# Designing a minibinder against GcrA

The target is the GcrA cell cycle regulator from Afipia.

Target sequence: MTRQNSKTWSEHDLKKLKDYADAGASHYRTAAALNRTVSGVRSMAQRHGIRFVSPKAARHAARETTPAPLS

Starting binder: PKSKEEIKAEIFEILRENGLYIMVNIIAELFDDPDANEDIVDDVLDALEEQGIDKKSYERVRELLEAFLAILNA

Predicted complex (target, then binder):
Amino acid sequence: MTRQNSKTWSEHDLKKLKDYADAGASHYRTAAALNRTVSGVRSMAQRHGIRFVSPKAARHAARETTPAPLS
Amino acid sequence: PKSKEEIKAEIFEILRENGLYIMVNIIAELFDDPDANEDIVDDVLDALEEQGIDKKSYERVRELLEAFLAILNA
């Protein structure tokens, strides 16, 4: 049986974390939305390889980076 | 101009009066963040709007955060 502590990140919470990161939200906006600390958001994103970028940085990266992720 | 500590304290009072305790922690972490910038401040303001802060309080917090950015950019 699965046990959850109050500070455990569910699969749903991790999906939201990635969705906010992909939308270009900062750790701060994401933390507020998930009712988590900014430090907690940073740690969990790092553990799962989720990158946070600003909307401006995301646009610039898309222009300079090819869409092909792997060869 | 207000000190960084005075700016933070005033924002905390506004947030507590509005019952926005999650945002108190967010603001505390923002003021201790060496990488804080205008893009992050914009996101914090967006989060405030989503939390349902009243317009008067929102505008005051925005003014205070702009003052904080001015200190960082000085």

All structures and binding outcomes here come from computation, and none from measurement.

## Binder helix 2, helix 3 and the loop between them

Trial 1: What do I26Q and D39Q do to the starting binder?

Prediction: The variant ranks lower and is dropped. Originally, binder Ile26 rests against target Tyr28, Ala31 and Ala32, and binder Asp39 forms a salt bridge with target Lys56. The variant cannot be placed reliably on the target. A polar amide probably suits the hydrophobic patch poorly, though the lost charge may also matter.

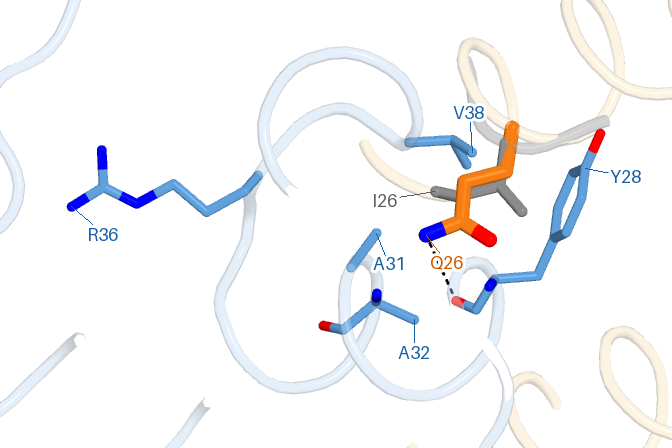
I26Q beside target Tyr28, Ala31 and Ala32, with the old side chain gray, the new one orange and target residues blue. Dashes in these pictures mark polar contacts in a single prediction; only those that persist from model to model count as bonds in the text.

Trial 2: How does the starting binder respond to E29D and D33N?

Prediction: It ranks about the same, and neither change is kept. Binder Glu29 hydrogen-bonds to target Val38 and Ser39. The shorter Asp29 loses those bonds but pairs with target Arg42, replacing the salt bridge given up at binder position 33. Binder Ile22 and Asn25 also gain contact with target Thr37, so gains may offset losses.

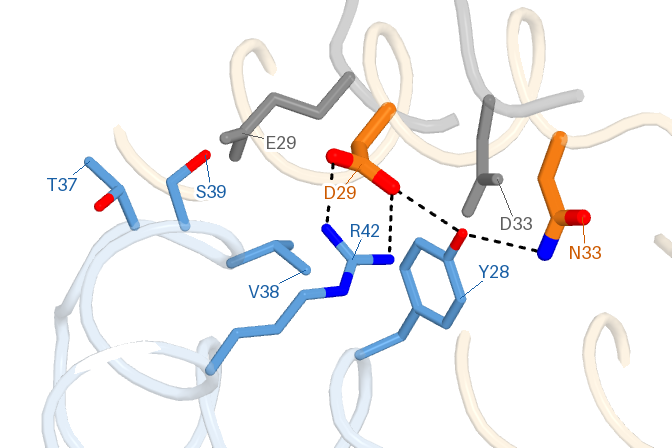
E29D and D33N with target Tyr28, Val38, Ser39 and Arg42.

Trial 3: What follows from I26K, A47N and E50P?

Prediction: These changes are predicted to weaken binding greatly, so the starting design stays. No dependable complex emerges, and there are several possible causes. Lysine brings charge to the hydrophobic contact made by binder Ile26, while proline removes the acid that paired with target Arg29 and may distort helix 3.

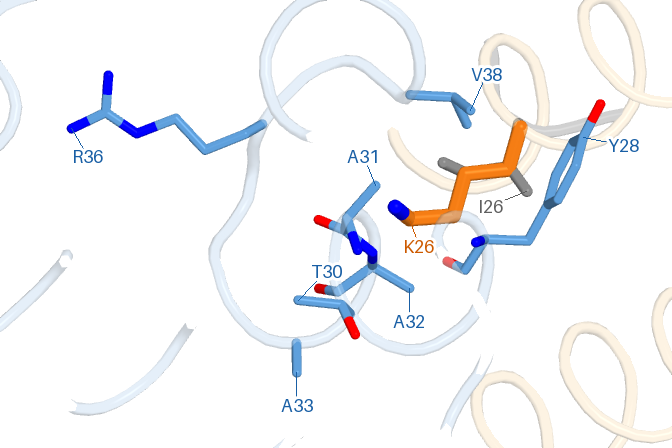
I26K, with the variant laid onto the earlier design's pose, near target Tyr28, Ala31 and Ala32.

## Around target Arg29, Asn35 and Thr37

Trial 4: How do D46E and A47K fare?

Prediction: The pair is far inferior by the score and is set aside. Binder Asp46 had formed a salt bridge with target Arg29, and binder Ala47 had grazed target Arg29 and Ala32. The new arrangement is uncertain, but a long, positive lysine could crowd this spot and repel the arginine.

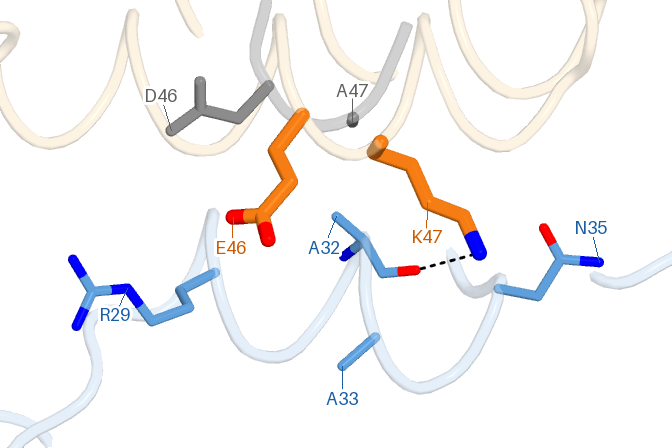
A47K and D46E with target Arg29, Ala32 and Asn35.

Trial 5: What is the effect of D46I, A47S and Q51K?

Prediction: The variant outperforms the start in silico and becomes the best design so far. Binder Gln51 only brushed target Ala32, whereas Lys51 lies against it and hydrogen-bonds to its backbone and to target Asn35. Binder Ile46 still leans on target Arg29 without the salt bridge, and Ser47 makes only light contact. Elsewhere, binder Ile22 gains contact with target Arg36, and binder Asp43 loses part of its hold on target Ser26. The reach of lysine plausibly helps, but its contribution is not isolated.

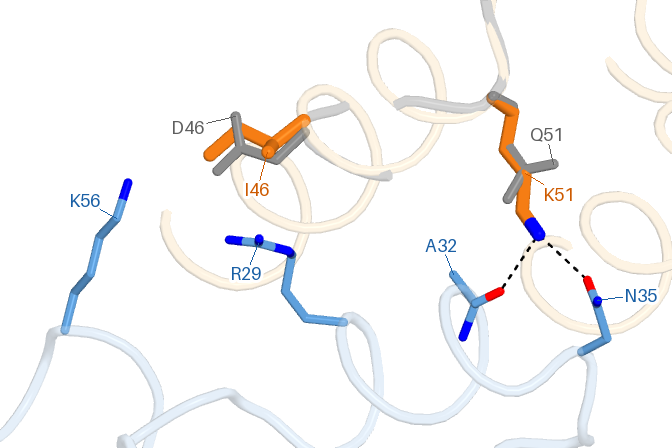
D46I and Q51K with target Arg29, Ala32 and Asn35.

Trial 6: What happens when N25I, N37D and E66N are added?

Prediction: Together they are predicted to strengthen binding, and all are carried forward. Binder Ile25 settles against target Thr37, which Asn25 hardly reached, and binder Met23 gains contact with target Ala32. Binder Asp37 just reaches target Lys56, while position 66 has no lasting contact before or after. Extra nonpolar packing and charge attraction may both contribute.

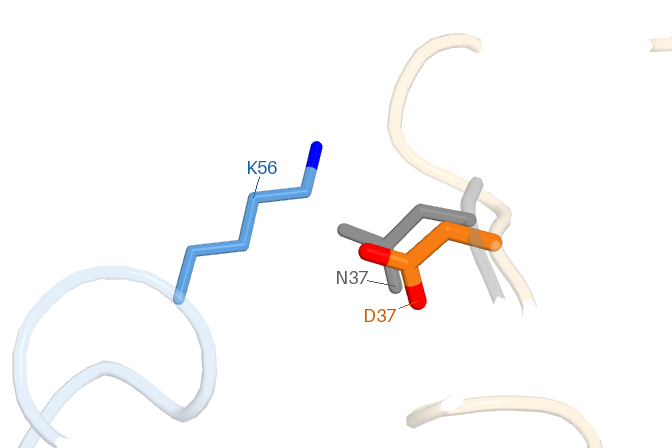
N37D with target Lys56.

Trial 7: Where do E29W, I46V and K51S leave the design?

Prediction: It ranks far below the best design so far, and the changes are discarded. Its position on the target is unresolved. Tryptophan is unlikely to reproduce the hydrogen bonds from binder Glu29 to the backbone of target Val38 and Ser39, and serine is probably too short to replace binder Lys51 at target Ala32 and Asn35.

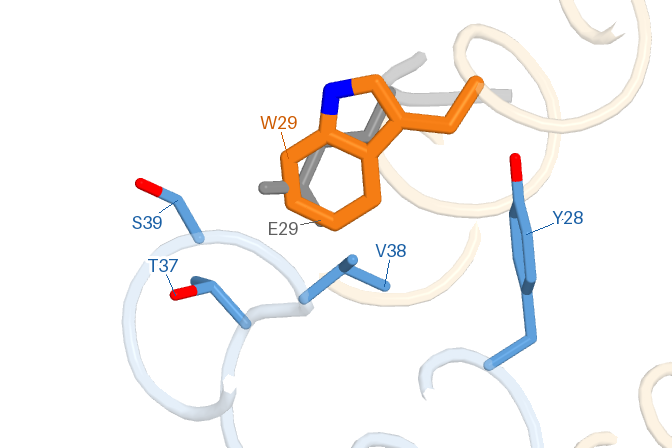
E29W with target Tyr28, Thr37, Val38 and Ser39.

## The binder's outer helices and the edges of the interface

Trial 8: Do I7L, K8L and L72I make a difference?

Prediction: The ranking is essentially unchanged, and they are not kept. These binder positions lie in helices 1 and 4, where neither the old nor the new side chains steadily touch the target.

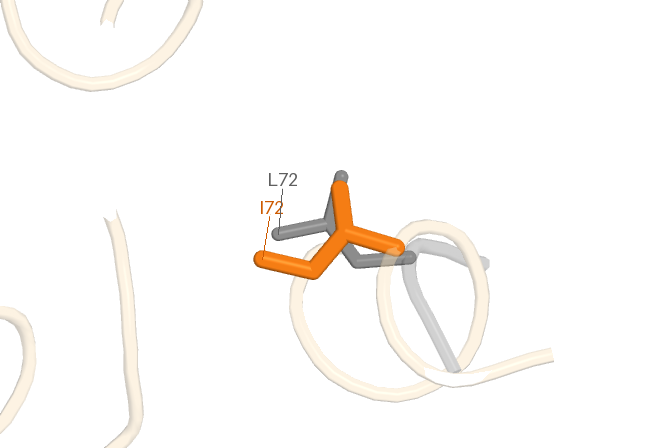
L72I, with no target residue close enough to be drawn.

Trial 9: What comes of D37Q, I46Y and K51F?

Prediction: The variant underperforms by a wide margin in silico and is dropped. With no trustworthy placement, the cause can only be inferred. Phenylalanine cannot make the side-chain hydrogen bonds of binder Lys51, tyrosine may fit poorly against target Arg29, and glutamine removes a negative charge near target Lys56.

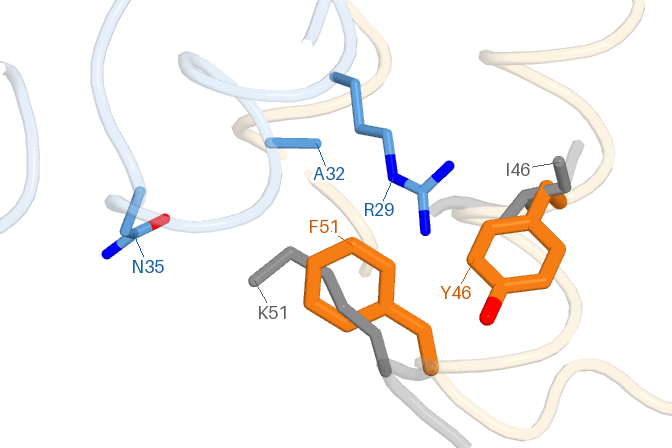
K51F and I46Y with target Arg29, Ala32 and Asn35.

Trial 10: How do E13S and D35N affect the design?

Prediction: It is about level by the score, so the best design so far stands. Binder position 13 makes no steady contact either way. Binder Asp35 had a salt bridge, a backbone hydrogen bond and packing with target Lys56, all absent with Asn35, and binder Asp39 stops resting on target Arg59. These contacts appear dispensable, perhaps because water competes for exposed charges.

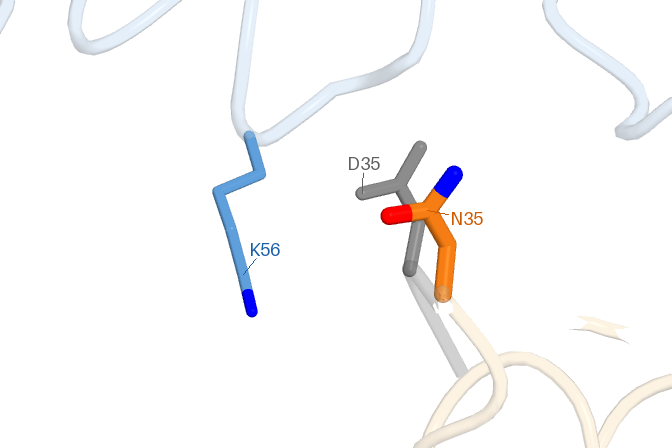
D35N with target Lys56.

## The target helix from Tyr28 to Ala32

Trial 11: What do I26H, S47E and K51L bring?

Prediction: They are predicted to diminish binding sharply and are not adopted. The model finds no convincing way to seat this variant. Binder Ile26 had nestled among target Tyr28, Ala31, Ala32 and Val38, where a polar ring may fit poorly. The other changes enlarge binder position 47 and remove the hydrogen-bonding amine at 51.

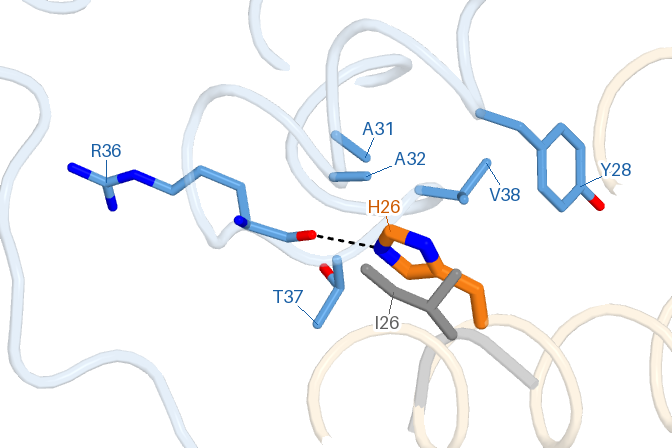
I26H with target Tyr28, Ala31, Ala32 and Val38.

Trial 12: And what about I26L, S47F and K51F?

Prediction: This variant ranks far lower and is also dropped. Its contacts cannot be read with confidence. Leucine keeps binder position 26 hydrophobic, so its different branching, the bulk of Phe47 near target Arg29 and Ala32, or the loss of binder Lys51 could be responsible.

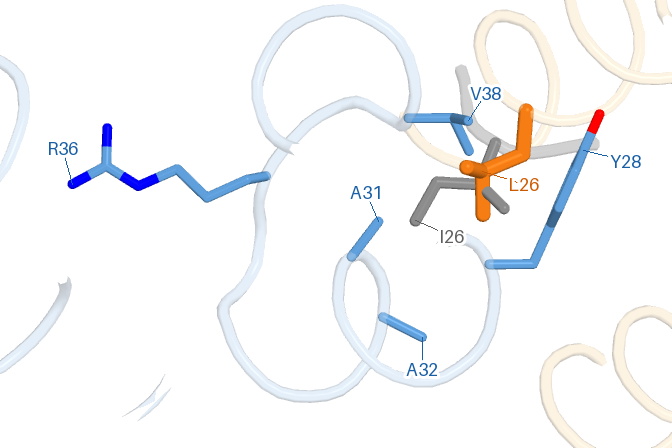
I26L with target Tyr28, Ala31, Ala32 and Val38.

Trial 13: How does a variant with D43Y and K51L compare?

Prediction: It is far inferior by the score, and neither change is kept. Binder Tyr43 still touches target Arg29 but lacks the hydrogen bond that Asp43 made to target Ser26. Binder Leu51 lets go of target Ala32 and Asn35. Binder Met23, Val44 and Ile46 also lose their packing against target Ala32, Tyr28 and Arg29, respectively, suggesting that the disturbance spreads across the interface.

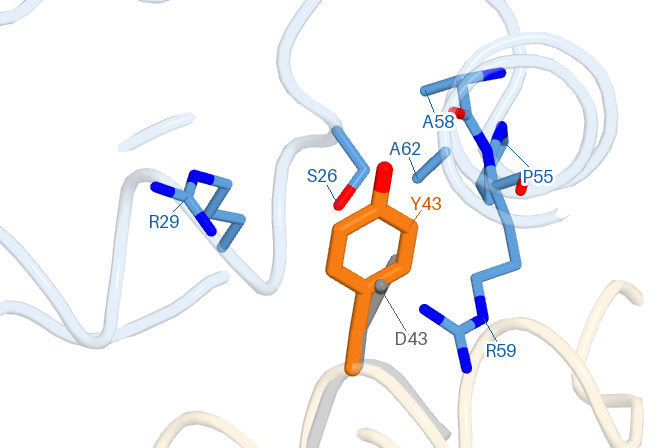
D43Y, with the old binder laid onto the new pose, near target Ser26, Arg29 and Arg59.

## Around target Val38, Ser39 and Lys56

Trial 14: What results from E29K and D37W?

Prediction: Binding is predicted to weaken greatly, and the pair is discarded. No clear binding geometry emerges. Binder Glu29 had met the backbone of target Val38 and Ser39 at the start of a helix, where free NH groups typically welcome a carboxylate. Lysine probably suits that site poorly, though the bulky Trp37 may contribute.

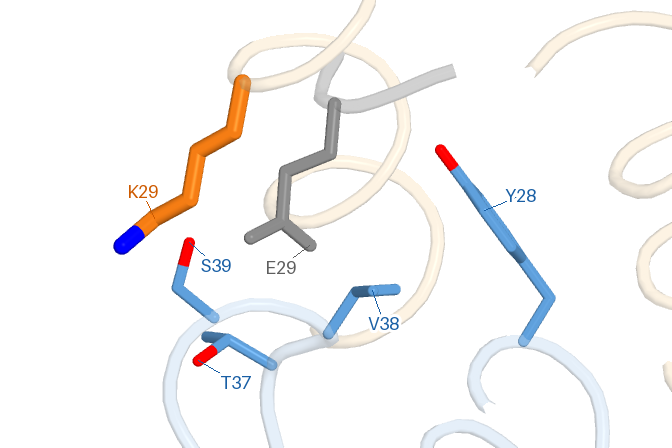
E29K, with the variant laid onto the earlier design's pose, near target Tyr28, Val38 and Ser39.

Trial 15: How do E29S, D37F and K51Y perform?

Prediction: They underperform heavily in silico and are left behind. The modelled complex is too uncertain to interpret. Serine lacks the charge and reach of binder Glu29, and tyrosine may not reproduce the bonds of binder Lys51, so both polar contacts could be lost together.

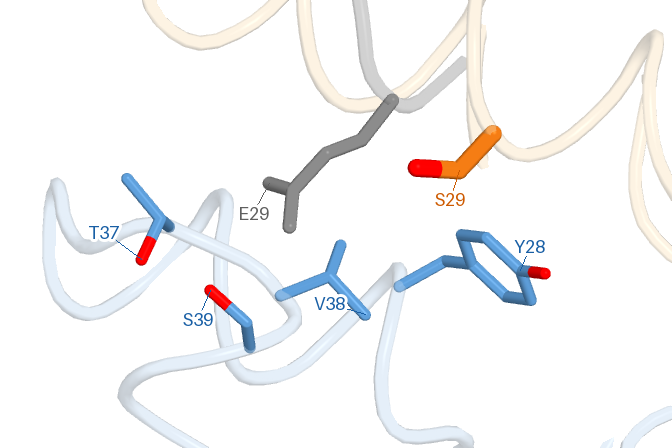
E29S with target Tyr28, Thr37, Val38 and Ser39.

## The binder's N-terminus and helix 1

Trial 16: What do P1S and E17K do?

Prediction: The variant ranks higher than the best design so far, and both changes are kept. Neither binder position touches the target consistently before or after, so the contacts do not explain the gain.

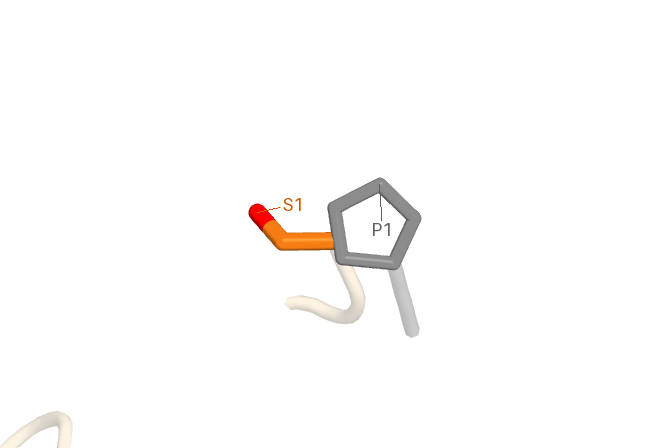
P1S, with no target residue close enough to be drawn.

## The whole interface

The overall best design carries P1S, E17K, N25I, N37D, D46I, A47S, Q51K and E66N. It ranks far higher than the start, and its interface is predicted with confidence.

Final binder: SKSKEEIKAEIFEILRKNGLYIMVIIIAELFDDPDADEDIVDDVLISLEEKGIDKKSYERVRELLNAFLAILNA

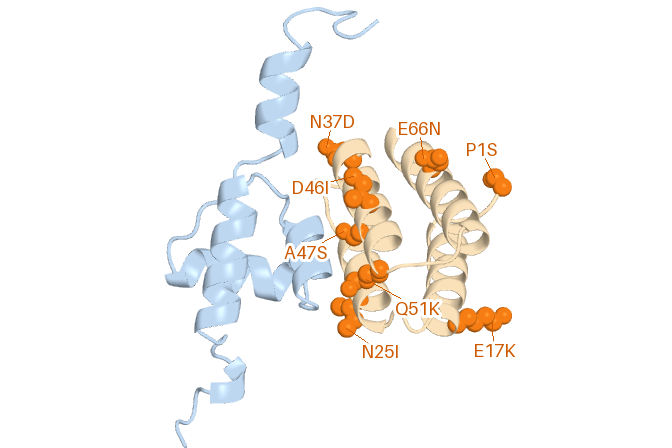
The final complex, with the target pale blue, the binder pale orange and side chains that differ from the start as orange spheres.

What does this target want from a binder?

The predictions favor a hydrophobic center. Binder Ile26 sits among target Tyr28, Ala31, Ala32 and Val38, and binder Leu30, Ile40 and Val44 also surround that tyrosine. Binder Ile22, Met23 and Ile25 extend the packing over target Ala32 and the loop from Asn35 to Thr37.

Around this center, they favor an acid at binder position 29: glutamate reaches the backbone of target Val38 and Ser39, and aspartate ranks similarly when paired with D33N. Binder Asp43 bonds to target Ser26, and binder Ile46 and Glu50 meet target Arg29 with packing and charge. The favored designs combine a small residue at binder position 47 with a lysine at 51 that reaches target Ala32 and Asn35. Salt bridges to target Lys56 appear less important.

The predictions argue against polar or charged residues at binder position 26, losing the acid at 29, tyrosine at 43, large side chains at 47, proline at 50 and replacing Lys51. Each of these was tried alongside other changes, so the preferences are inferred from combinations.